Interviewer: The target is small ribosomal subunit protein bS6 from Enterobacterales.

Target sequence: MRHYEIILMIHPDKSEIVSNMIDQYKNVILINNKGIIHRVEDWGRRSLAYPIKKLYKAHYVLLNIEVSCKTIFELESLFKFNDDIIRNMIIRRKKAVTDLSPIMQIKDEPIDIVSDRVNYYNKTKLNI

Starting minibinder sequence: GRPRELFSEEFYERYADRLMGDFENPPVAEYILRAEAEAGGASPADTEEAIRAQKEVAEAYARGDPDAYRKAVEFLKLLSEKGVLSPDTLDVPQ

In silico complex, binder last:
């Protein structure tokens, strides 16, 4: 049993089904493979710095789990076959992570109407 | 499968695109890099340096710097050598 952190990028038009999708993966972890789930966070739809597959947003989900290598290979295969998942990231952790992530305190950034023109390009010059 | 090219120049090229922020929310991209650095055993100082370099490469790419891609690949190789990133990080961890 090892600790993994999983970040899923899900198609933004599929936000309504994300809860059901994640419940299915929880069943694969908890019931089918007797794993442990330490943290699940729904980060919601967030703006992308640049388009991915012509998408300007993605729905992010975070999971921290404790499972066998067999289970993590099974999960990766399920993610690859799910057309609603744009990208997945799996990172091995040294220990369980249970604390609220910093991302839960950050809303999707609003676009200031006056300052949104080229502000991204001028960020390094601090042209506020 | 498990091709050697995932641990080759092609692997670093794919990772460079991600480092340059083309495909992710910037706060999430920073979170991911920090998590990878901690998992690789990087020092806090090396981790903060990696975060700063990620932003610099992304900005160079956004402004069309012709060397941005090469700088990203060179930077990722250095992070891999320091244990901040592993060639296996984008596949199932070993």

Designer: Every structure and binding effect we discuss is computed rather than measured.

Interviewer: The first step is Asp91→Val in the binder. What does it do?

Designer: Asp91 sits in a loop and only grazes target Glu76. With valine, computed binding goes up, and this variant becomes the reference, the design that further substitutions build on. Val91 rests against target Tyr4 and Ile90, and the binder shifts: its Thr89 gains a backbone hydrogen bond with target Arg92, while its Val92 leaves target Phe73 and Glu76. A nonpolar side chain probably suits the Tyr4 and Ile90 surface better than a charged one.

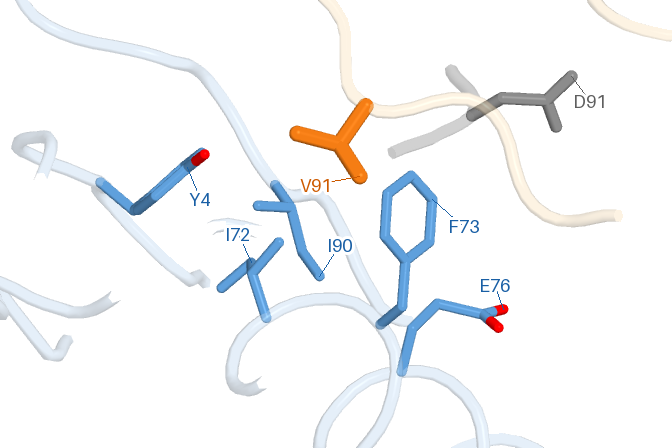
Binder Asp91→Val, with the old side chain in gray, the new one in orange, and target Tyr4, Ile72, Phe73, Glu76 and Ile90 in blue. Only one of the repeated predictions is pictured each time, with dashes for its possible hydrogen bonds; the discussion ignores those that don't recur across predictions.

Interviewer: What about Gly21→Asp, in the binder's first helix?

Designer: Gly21 has faint contact with target Met9, Ile52 and Arg87. The variant underperforms in silico, so glycine stays. Asp21 only brushes target Ile52 and Arg87, and binder Asn25 no longer lies against target Arg46. Another negative charge may be unwelcome so near binder Asp22 and Glu24.

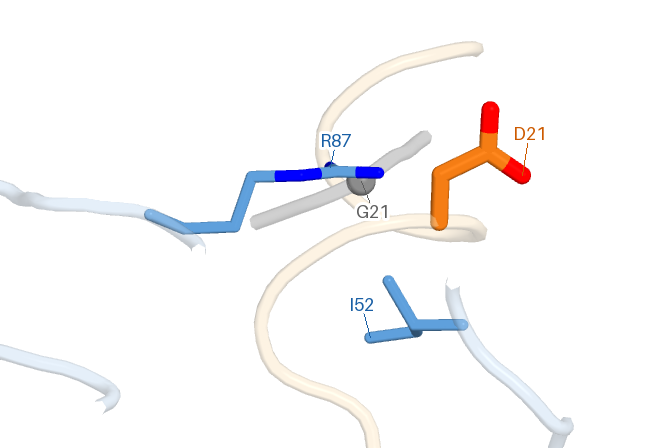
Binder Gly21→Asp with target Ile52 and Arg87.

Interviewer: And Glu24→Ala, in the same helix?

Designer: Glu24 lies against target Leu48, Tyr50 and Ile52, and its backbone hydrogen-bonds to that of target Ala49. Alanine is predicted to improve binding and joins the reference. It keeps all those contacts, while the binder repositions, its Arg18 gains a backbone hydrogen bond to target Arg87, and its Pro26 leaves target Ile111. This largely nonpolar patch seems to prefer a small, uncharged side chain.

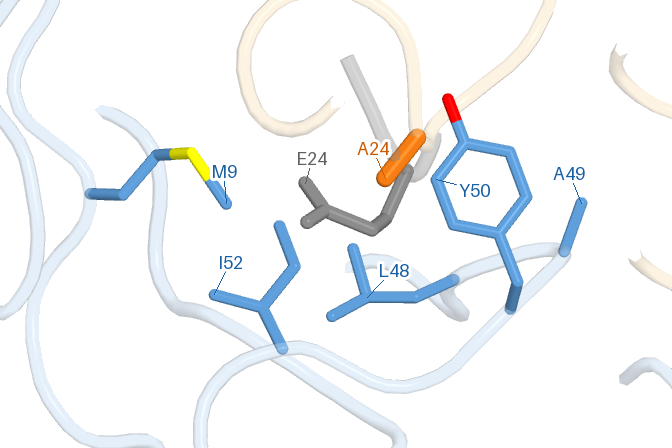
Binder Glu24→Ala with target Met9, Leu48, Ala49, Tyr50 and Ile52.

Interviewer: How does binder Asp22→Leu fare?

Designer: Asp22, also in the first helix, forms a salt bridge with target Arg87 and touches target Met89. Computed binding goes up sharply, and Leu22 is carried forward. Leucine nestles against both residues and makes a backbone hydrogen bond to target Tyr60. Binder Asp17 now supplies the salt bridge to Arg87, while binder Leu19 and Tyr31 reach target Met89 and Leu62, respectively. The likely benefit is that a medium-sized hydrophobic side chain covers Met89 and the hydrocarbon stem of Arg87, whose charge still finds a partner.

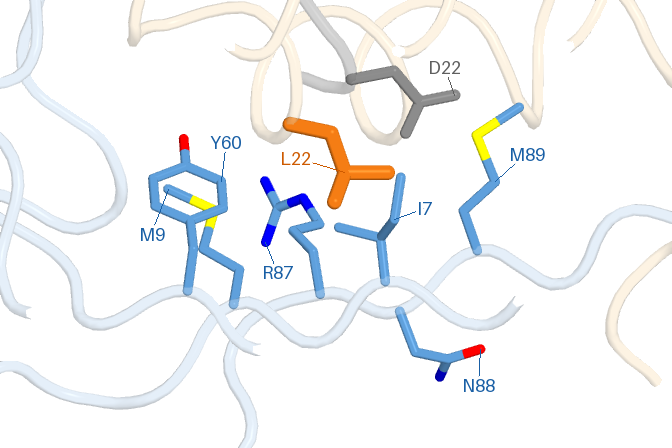
Binder Asp22→Leu with target residues including Tyr60, Arg87 and Met89.

Interviewer: What happens with the charge reversal Arg18→Asp in that helix?

Designer: Binder Arg18 leans on target Arg87 and makes a backbone hydrogen bond to it. Computed binding is about the same, so the reference stands. Aspartate retains both contacts and adds a salt bridge to Arg87, though binder Ala24 loses touch with target Ile52. The charge pair may earn little more than it costs to draw those groups away from water.

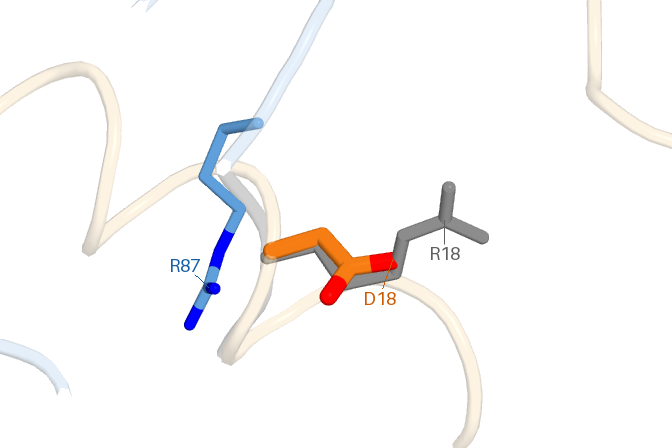
Binder Arg18→Asp with target Arg87.

Interviewer: And Arg18→Lys, which keeps the positive charge?

Designer: The binder's arginine again starts with those contacts to target Arg87. Lysine performs about equally in silico and is not adopted. It preserves both the packing and the hydrogen bond, as one might expect for a bond made through the backbone.

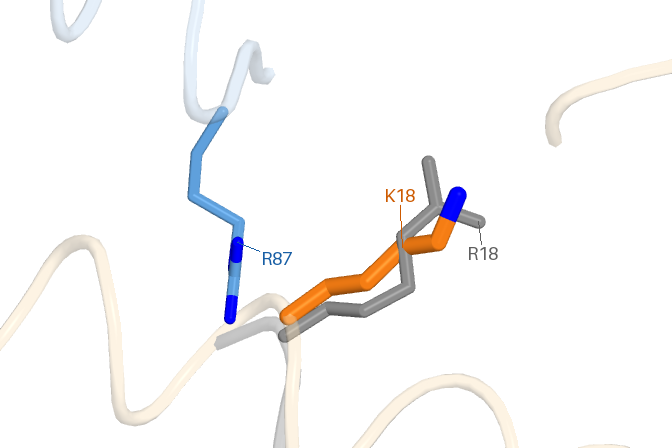
Binder Arg18→Lys with target Arg87.

Interviewer: What does Leu22→Met do to the binder?

Designer: Leu22 touches target Arg87 and Met89, with its backbone bond to target Tyr60. Predicted binding holds level, and leucine stays. Methionine also reaches target Ile7, Met9 and Asn88, but lacks the Tyr60 bond. Binder Asp17, Asn25 and Tyr31 lose, respectively, the salt bridge to target Arg87, the hydrogen bond to target Arg46 and the contact with target Leu62. A flexible nonpolar chain appears acceptable, with gains and losses roughly cancelling.

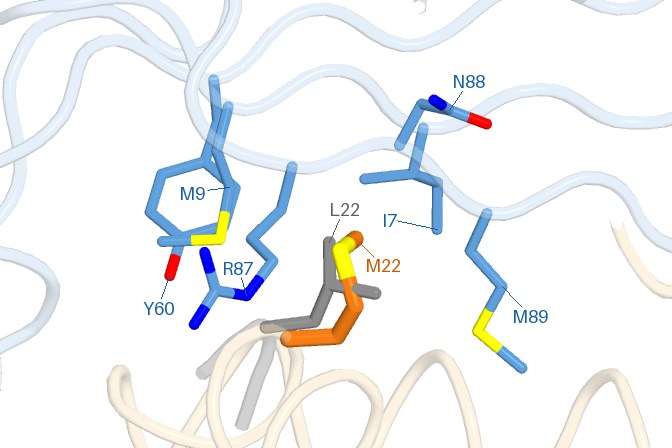
Binder Leu22→Met with target Ile7, Met9, Tyr60, Arg87, Asn88 and Met89.

Interviewer: What about Tyr61→Phe, in the binder's third helix?

Designer: Tyr61 sits against target Tyr50. Removing its hydroxyl is predicted to impair binding, so tyrosine is retained. Phe61 still meets Tyr50, and binder Pro93 picks up target Glu76. However, binder Arg18 loses its backbone bond to target Arg87, and binder Ala24 and Tyr31 part from target Ile52 and Leu62. The cost may be indirect, since the local contact does not explain it.

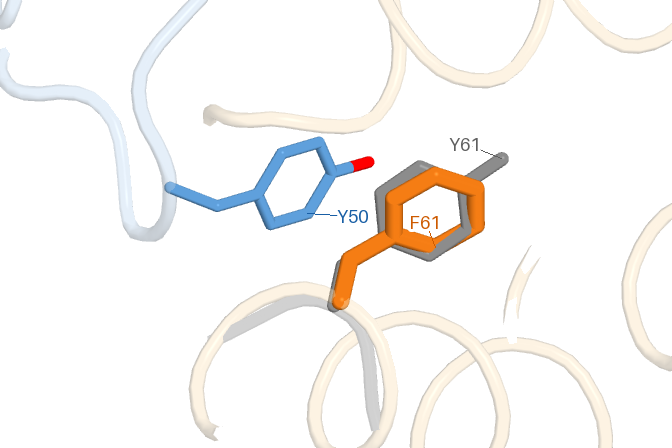
Binder Tyr61→Phe with target Tyr50.

Interviewer: How does Val91→Ile compare, back in the binder's tail?

Designer: Val91 contacts target Tyr4, Ile90 and Arg92, and pairs backbones with Ile90. Computed binding hardly moves, and valine remains. Isoleucine keeps the backbone pairing and touches target Tyr4, Ile72 and Ile90, while binder Arg18 and Pro87 lose their backbone bonds to the target. Either branched hydrophobic residue seems to fit this surface.

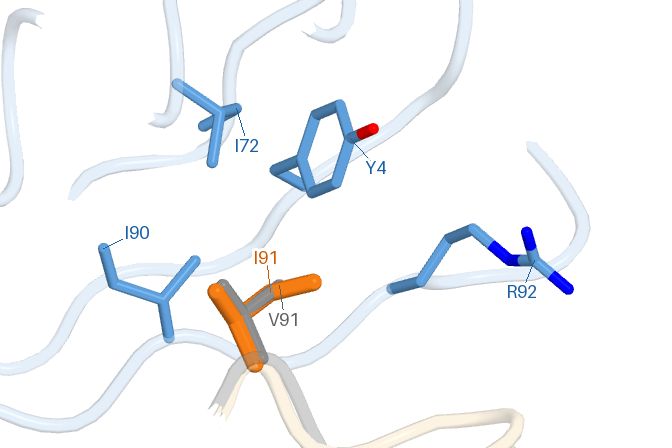
Binder Val91→Ile with target Tyr4, Ile72, Ile90 and Arg92.

Interviewer: And binder Pro87→Trp?

Designer: This loop proline makes a backbone hydrogen bond to target Arg92. Computed binding goes down, and the substitution is set aside. Tryptophan finds no lasting contact with the target. Binder Ala24 gains a backbone bond to target Tyr50, but binder Arg18 loses its bond to target Arg87, and binder Tyr31 loses target Leu62 and Arg93. Proline's rigid ring may help hold the loop in a useful shape.

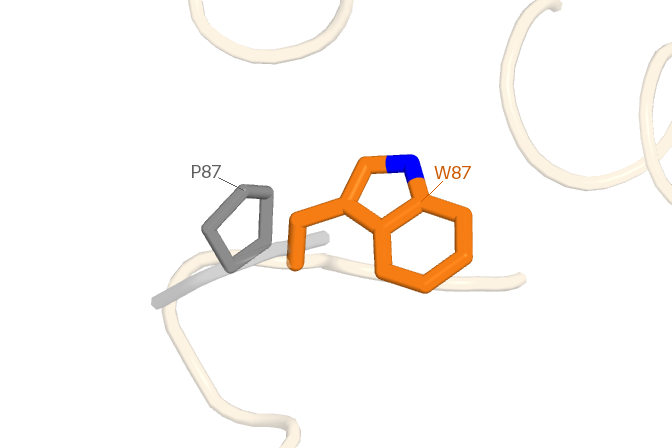
Binder Pro87→Trp, with no target residue near enough to be drawn.

Interviewer: What comes of Arg63→Thr?

Designer: Arg63, in the binder's third helix, has no persistent contact with the target. The variant matches the reference in silico and is not carried forward. Threonine makes no stable contact either, which suggests the position lies outside the working interface.

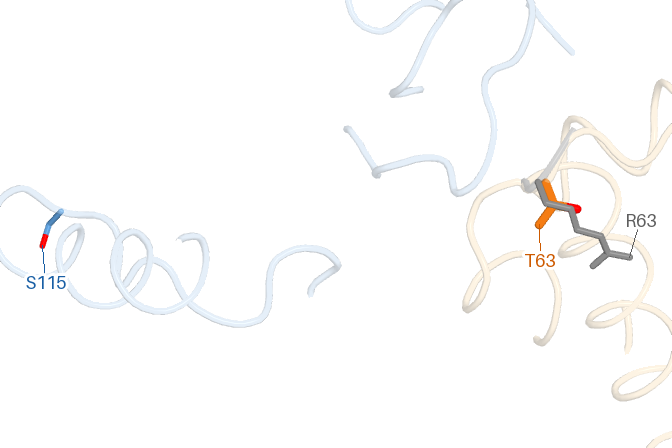
Binder Arg63→Thr with target Ser115.

Interviewer: What does binder Arg18→Glu give?

Designer: Arg18 has its packing and backbone bond with target Arg87. Predicted binding is essentially unchanged, so arginine stays. Glutamate keeps both and forms a salt bridge to Arg87, and binder Leu22 reaches target Asn88. Binder Asp17 loses its own bridge to Arg87, so one charge pair may simply replace another.

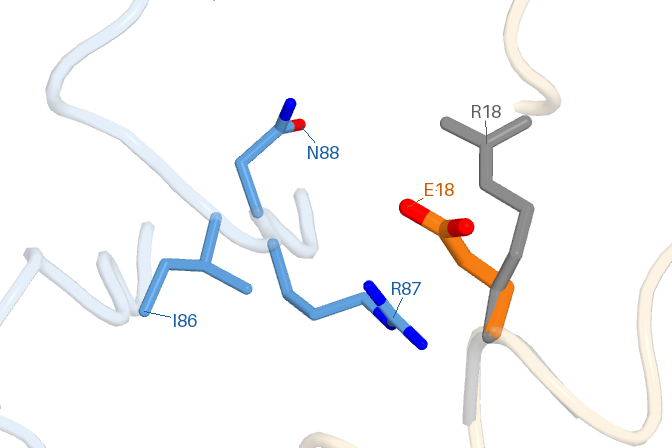
Binder Arg18→Glu with target Ile86, Arg87 and Asn88.

Interviewer: How about Ala39→Trp, in the binder's second helix?

Designer: Ala39 skims target Ile91, Arg92, Arg93 and Lys94. Tryptophan underperforms in silico, and alanine is kept. The large ring lies along target Arg93, Lys94 and Lys95, and the residue makes a backbone hydrogen bond to Lys94. Other contacts appear too, including a salt bridge from binder Glu36 to target Arg93. Yet binder Tyr31 loses target Leu62 and Arg93, and binder Arg18 loses its bond to target Arg87. The added bulk may displace interactions worth more than those it creates.

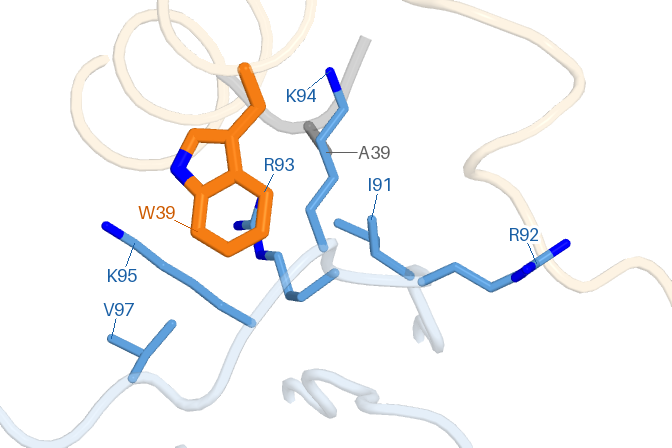
Binder Ala39→Trp with target Ile91, Arg92, Arg93, Lys94, Lys95 and Val97.

Interviewer: And Ala62→Gln, in the third helix?

Designer: Binder Ala62 is only just in touch with target Ala49 and Tyr50. Computed binding stays about where it is, as does the reference. Glutamine engages those residues no more closely, and binder Ala24 slips off target Ile52. The longer polar chain apparently finds no useful partner.

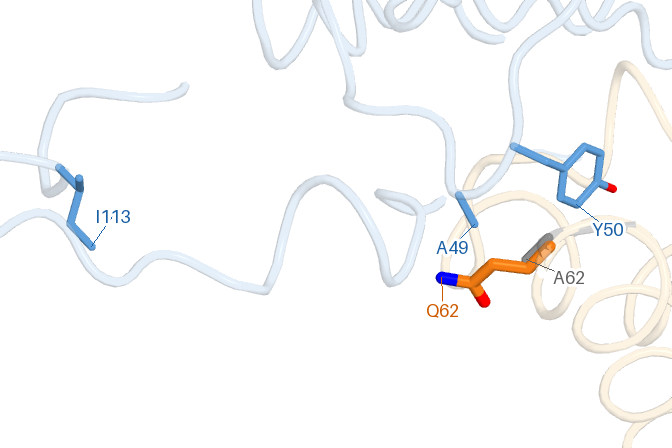
Binder Ala62→Gln with target Ala49, Tyr50 and Ile113.

Interviewer: What about Ala62→Tyr at the same position?

Designer: The starting point is the same light contact with target Ala49 and Tyr50. This step is also neutral in silico, and alanine remains. Tyrosine reaches target Arg117, but that contact, probably at the edge of the interface, seems to add little.

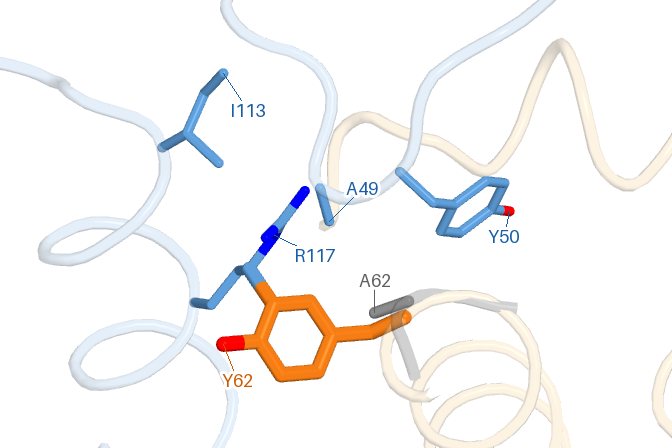
Binder Ala62→Tyr with target Ala49, Tyr50, Ile113 and Arg117.

Interviewer: How does binder Leu22→Phe turn out?

Designer: Leu22 rests on target Arg87 and Met89 and has the backbone bond to target Tyr60. Computed binding goes down steeply, so leucine stays. Phenylalanine touches the same target residues as methionine and likewise lacks the Tyr60 bond. Binder Ala24 gains a backbone bond to target Tyr50, but binder Arg18 and Tyr31 lose hydrogen bonds to target Arg87 and Arg93, and binder Glu36 leaves target Met89. Shape is the likely problem: a broad, rigid ring may not settle where leucine and methionine can.

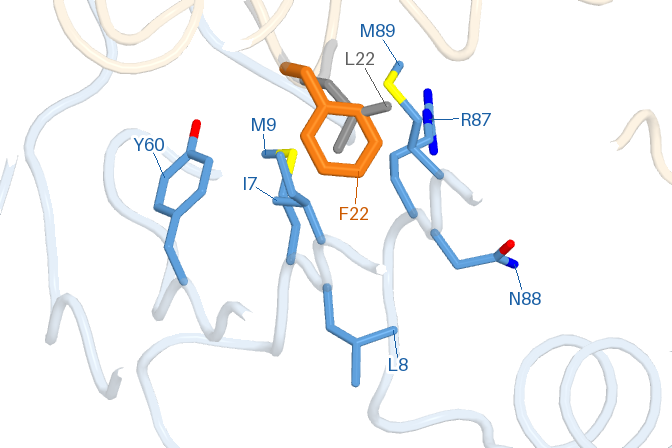
Binder Leu22→Phe with target residues including Ile7, Met9, Tyr60, Arg87 and Met89.

Interviewer: What does Gly21→Asp do on the present reference?

Designer: Binder Gly21 now brushes target Met9, Ile52, Tyr60 and Arg87. This time predicted binding is about unchanged, and glycine is retained. Asp21 settles against target Ile52 and Arg87 and forms a salt bridge with the latter. Binder Asp17 loses its bridge, and binder Arg18 loses its backbone bond and sits near Arg87's like charge. With the acids at binder positions 22 and 24 gone, aspartate may be easier to accommodate than before.

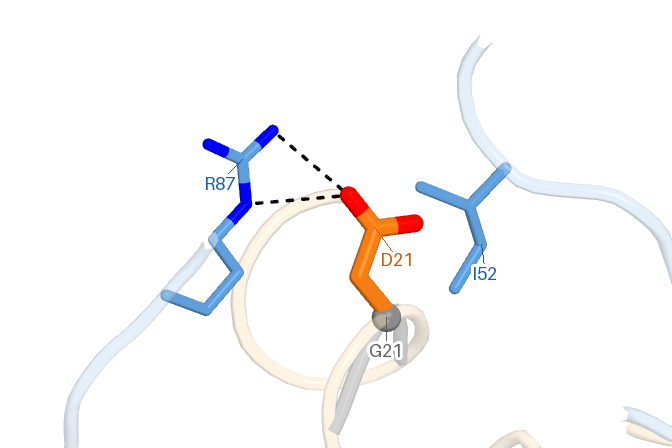
Binder Gly21→Asp with target Ile52 and Arg87.

Interviewer: And binder Arg18→Met, which removes the charge?

Designer: Arg18 lies against target Arg87, with the backbone bond between them. Methionine makes no appreciable difference to computed binding and is not taken up. It keeps both contacts and adds target Asn88, while binder Pro93 meets target Glu76. Positive, negative and neutral residues all perform alike here, suggesting that side-chain charge matters little.

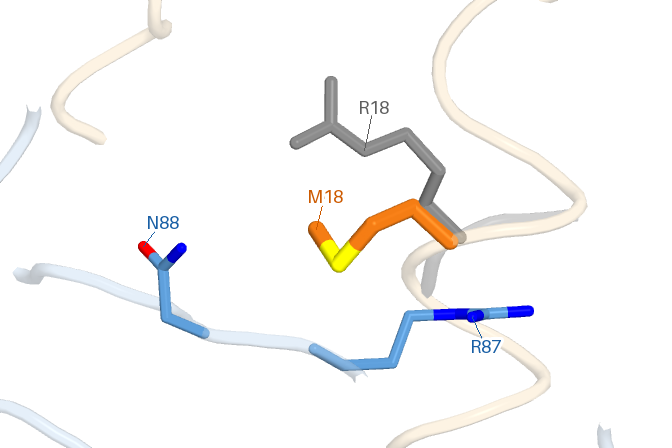
Binder Arg18→Met with target Arg87 and Asn88.

Interviewer: What happens with Ile32→Tyr, in the binder's second helix?

Designer: Ile32 sits on target Ile7 and Met89. Tyrosine is predicted to impair binding severely, and isoleucine stays. Tyr32 keeps both partners and adds target Ile91, while binder Tyr15 reaches target Met89. But binder Arg18 switches its hydrogen bonding from target Arg87 to Asn88, binder Leu22 loses target Arg87, and binder Glu36 loses target Met89. A larger ring with a polar tip probably disturbs the fit around this hydrophobic patch.

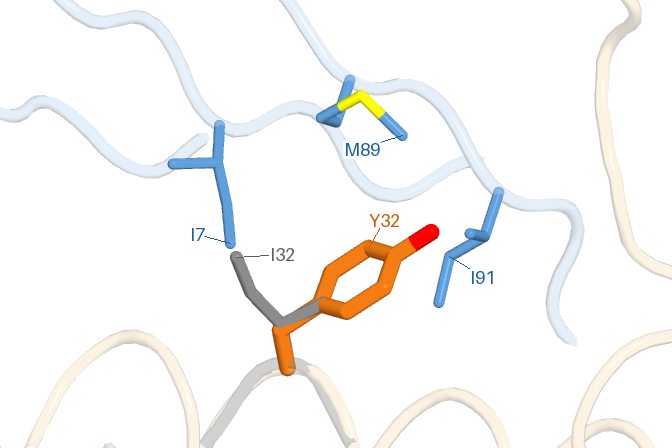
Binder Ile32→Tyr with target Ile7, Met89 and Ile91.

Interviewer: Which design comes out best overall?

Designer: The reference carrying Glu24→Ala/Asp22→Leu/Asp91→Val, which far outperforms the starting design in silico and has a confidently predicted interface.

Its sequence is: GRPRELFSEEFYERYADRLMGLFANPPVAEYILRAEAEAGGASPADTEEAIRAQKEVAEAYARGDPDAYRKAVEFLKLLSEKGVLSPDTLVVPQ

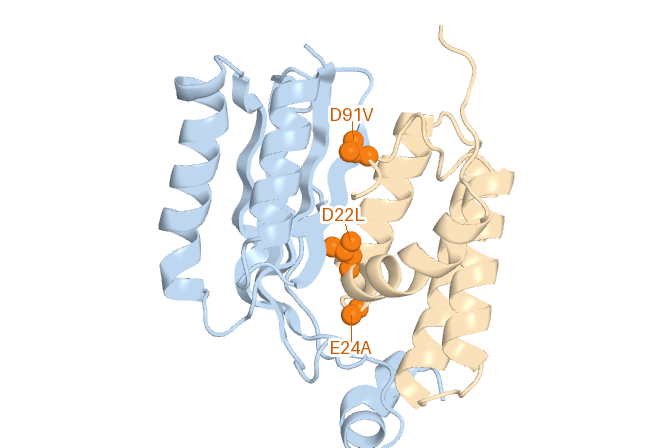
The whole final complex, with the target in pale blue, the binder in pale orange and the side chains that differ from the start as orange spheres.

Interviewer: So what does this target want from a binder?

Designer: The predictions favor nonpolar side chains of the right size. Binder position 22 takes leucine or methionine against target Arg87 and Met89. Position 24 prefers alanine to glutamate beside target Leu48, Tyr50 and Ile52, and position 91 takes valine or isoleucine against target Tyr4 and Ile90. They also favor keeping binder Ile32 on target Ile7 and Met89, binder Tyr61 on target Tyr50, and binder Pro87 by target Arg92.

Other modelled contacts are untested by substitution. Binder Tyr31 hydrogen-bonds to target Glu5, Arg39 and Arg93 and, with binder Val28, covers target Trp43 and Ile103. Binder Asp17 and Glu38 form salt bridges with target Arg87 and Arg93, and binder Thr89 pairs backbones with target Arg92.

Binder positions 18, 62 and 63 tolerate the substitutions tried without predicted gain, and aspartate at 21 is neutral at best. The predictions argue against aspartate at binder positions 22 and 91, tryptophan at 39 or 87, and above all phenylalanine at 22 or tyrosine at 32, even though those two rings touch more of the target.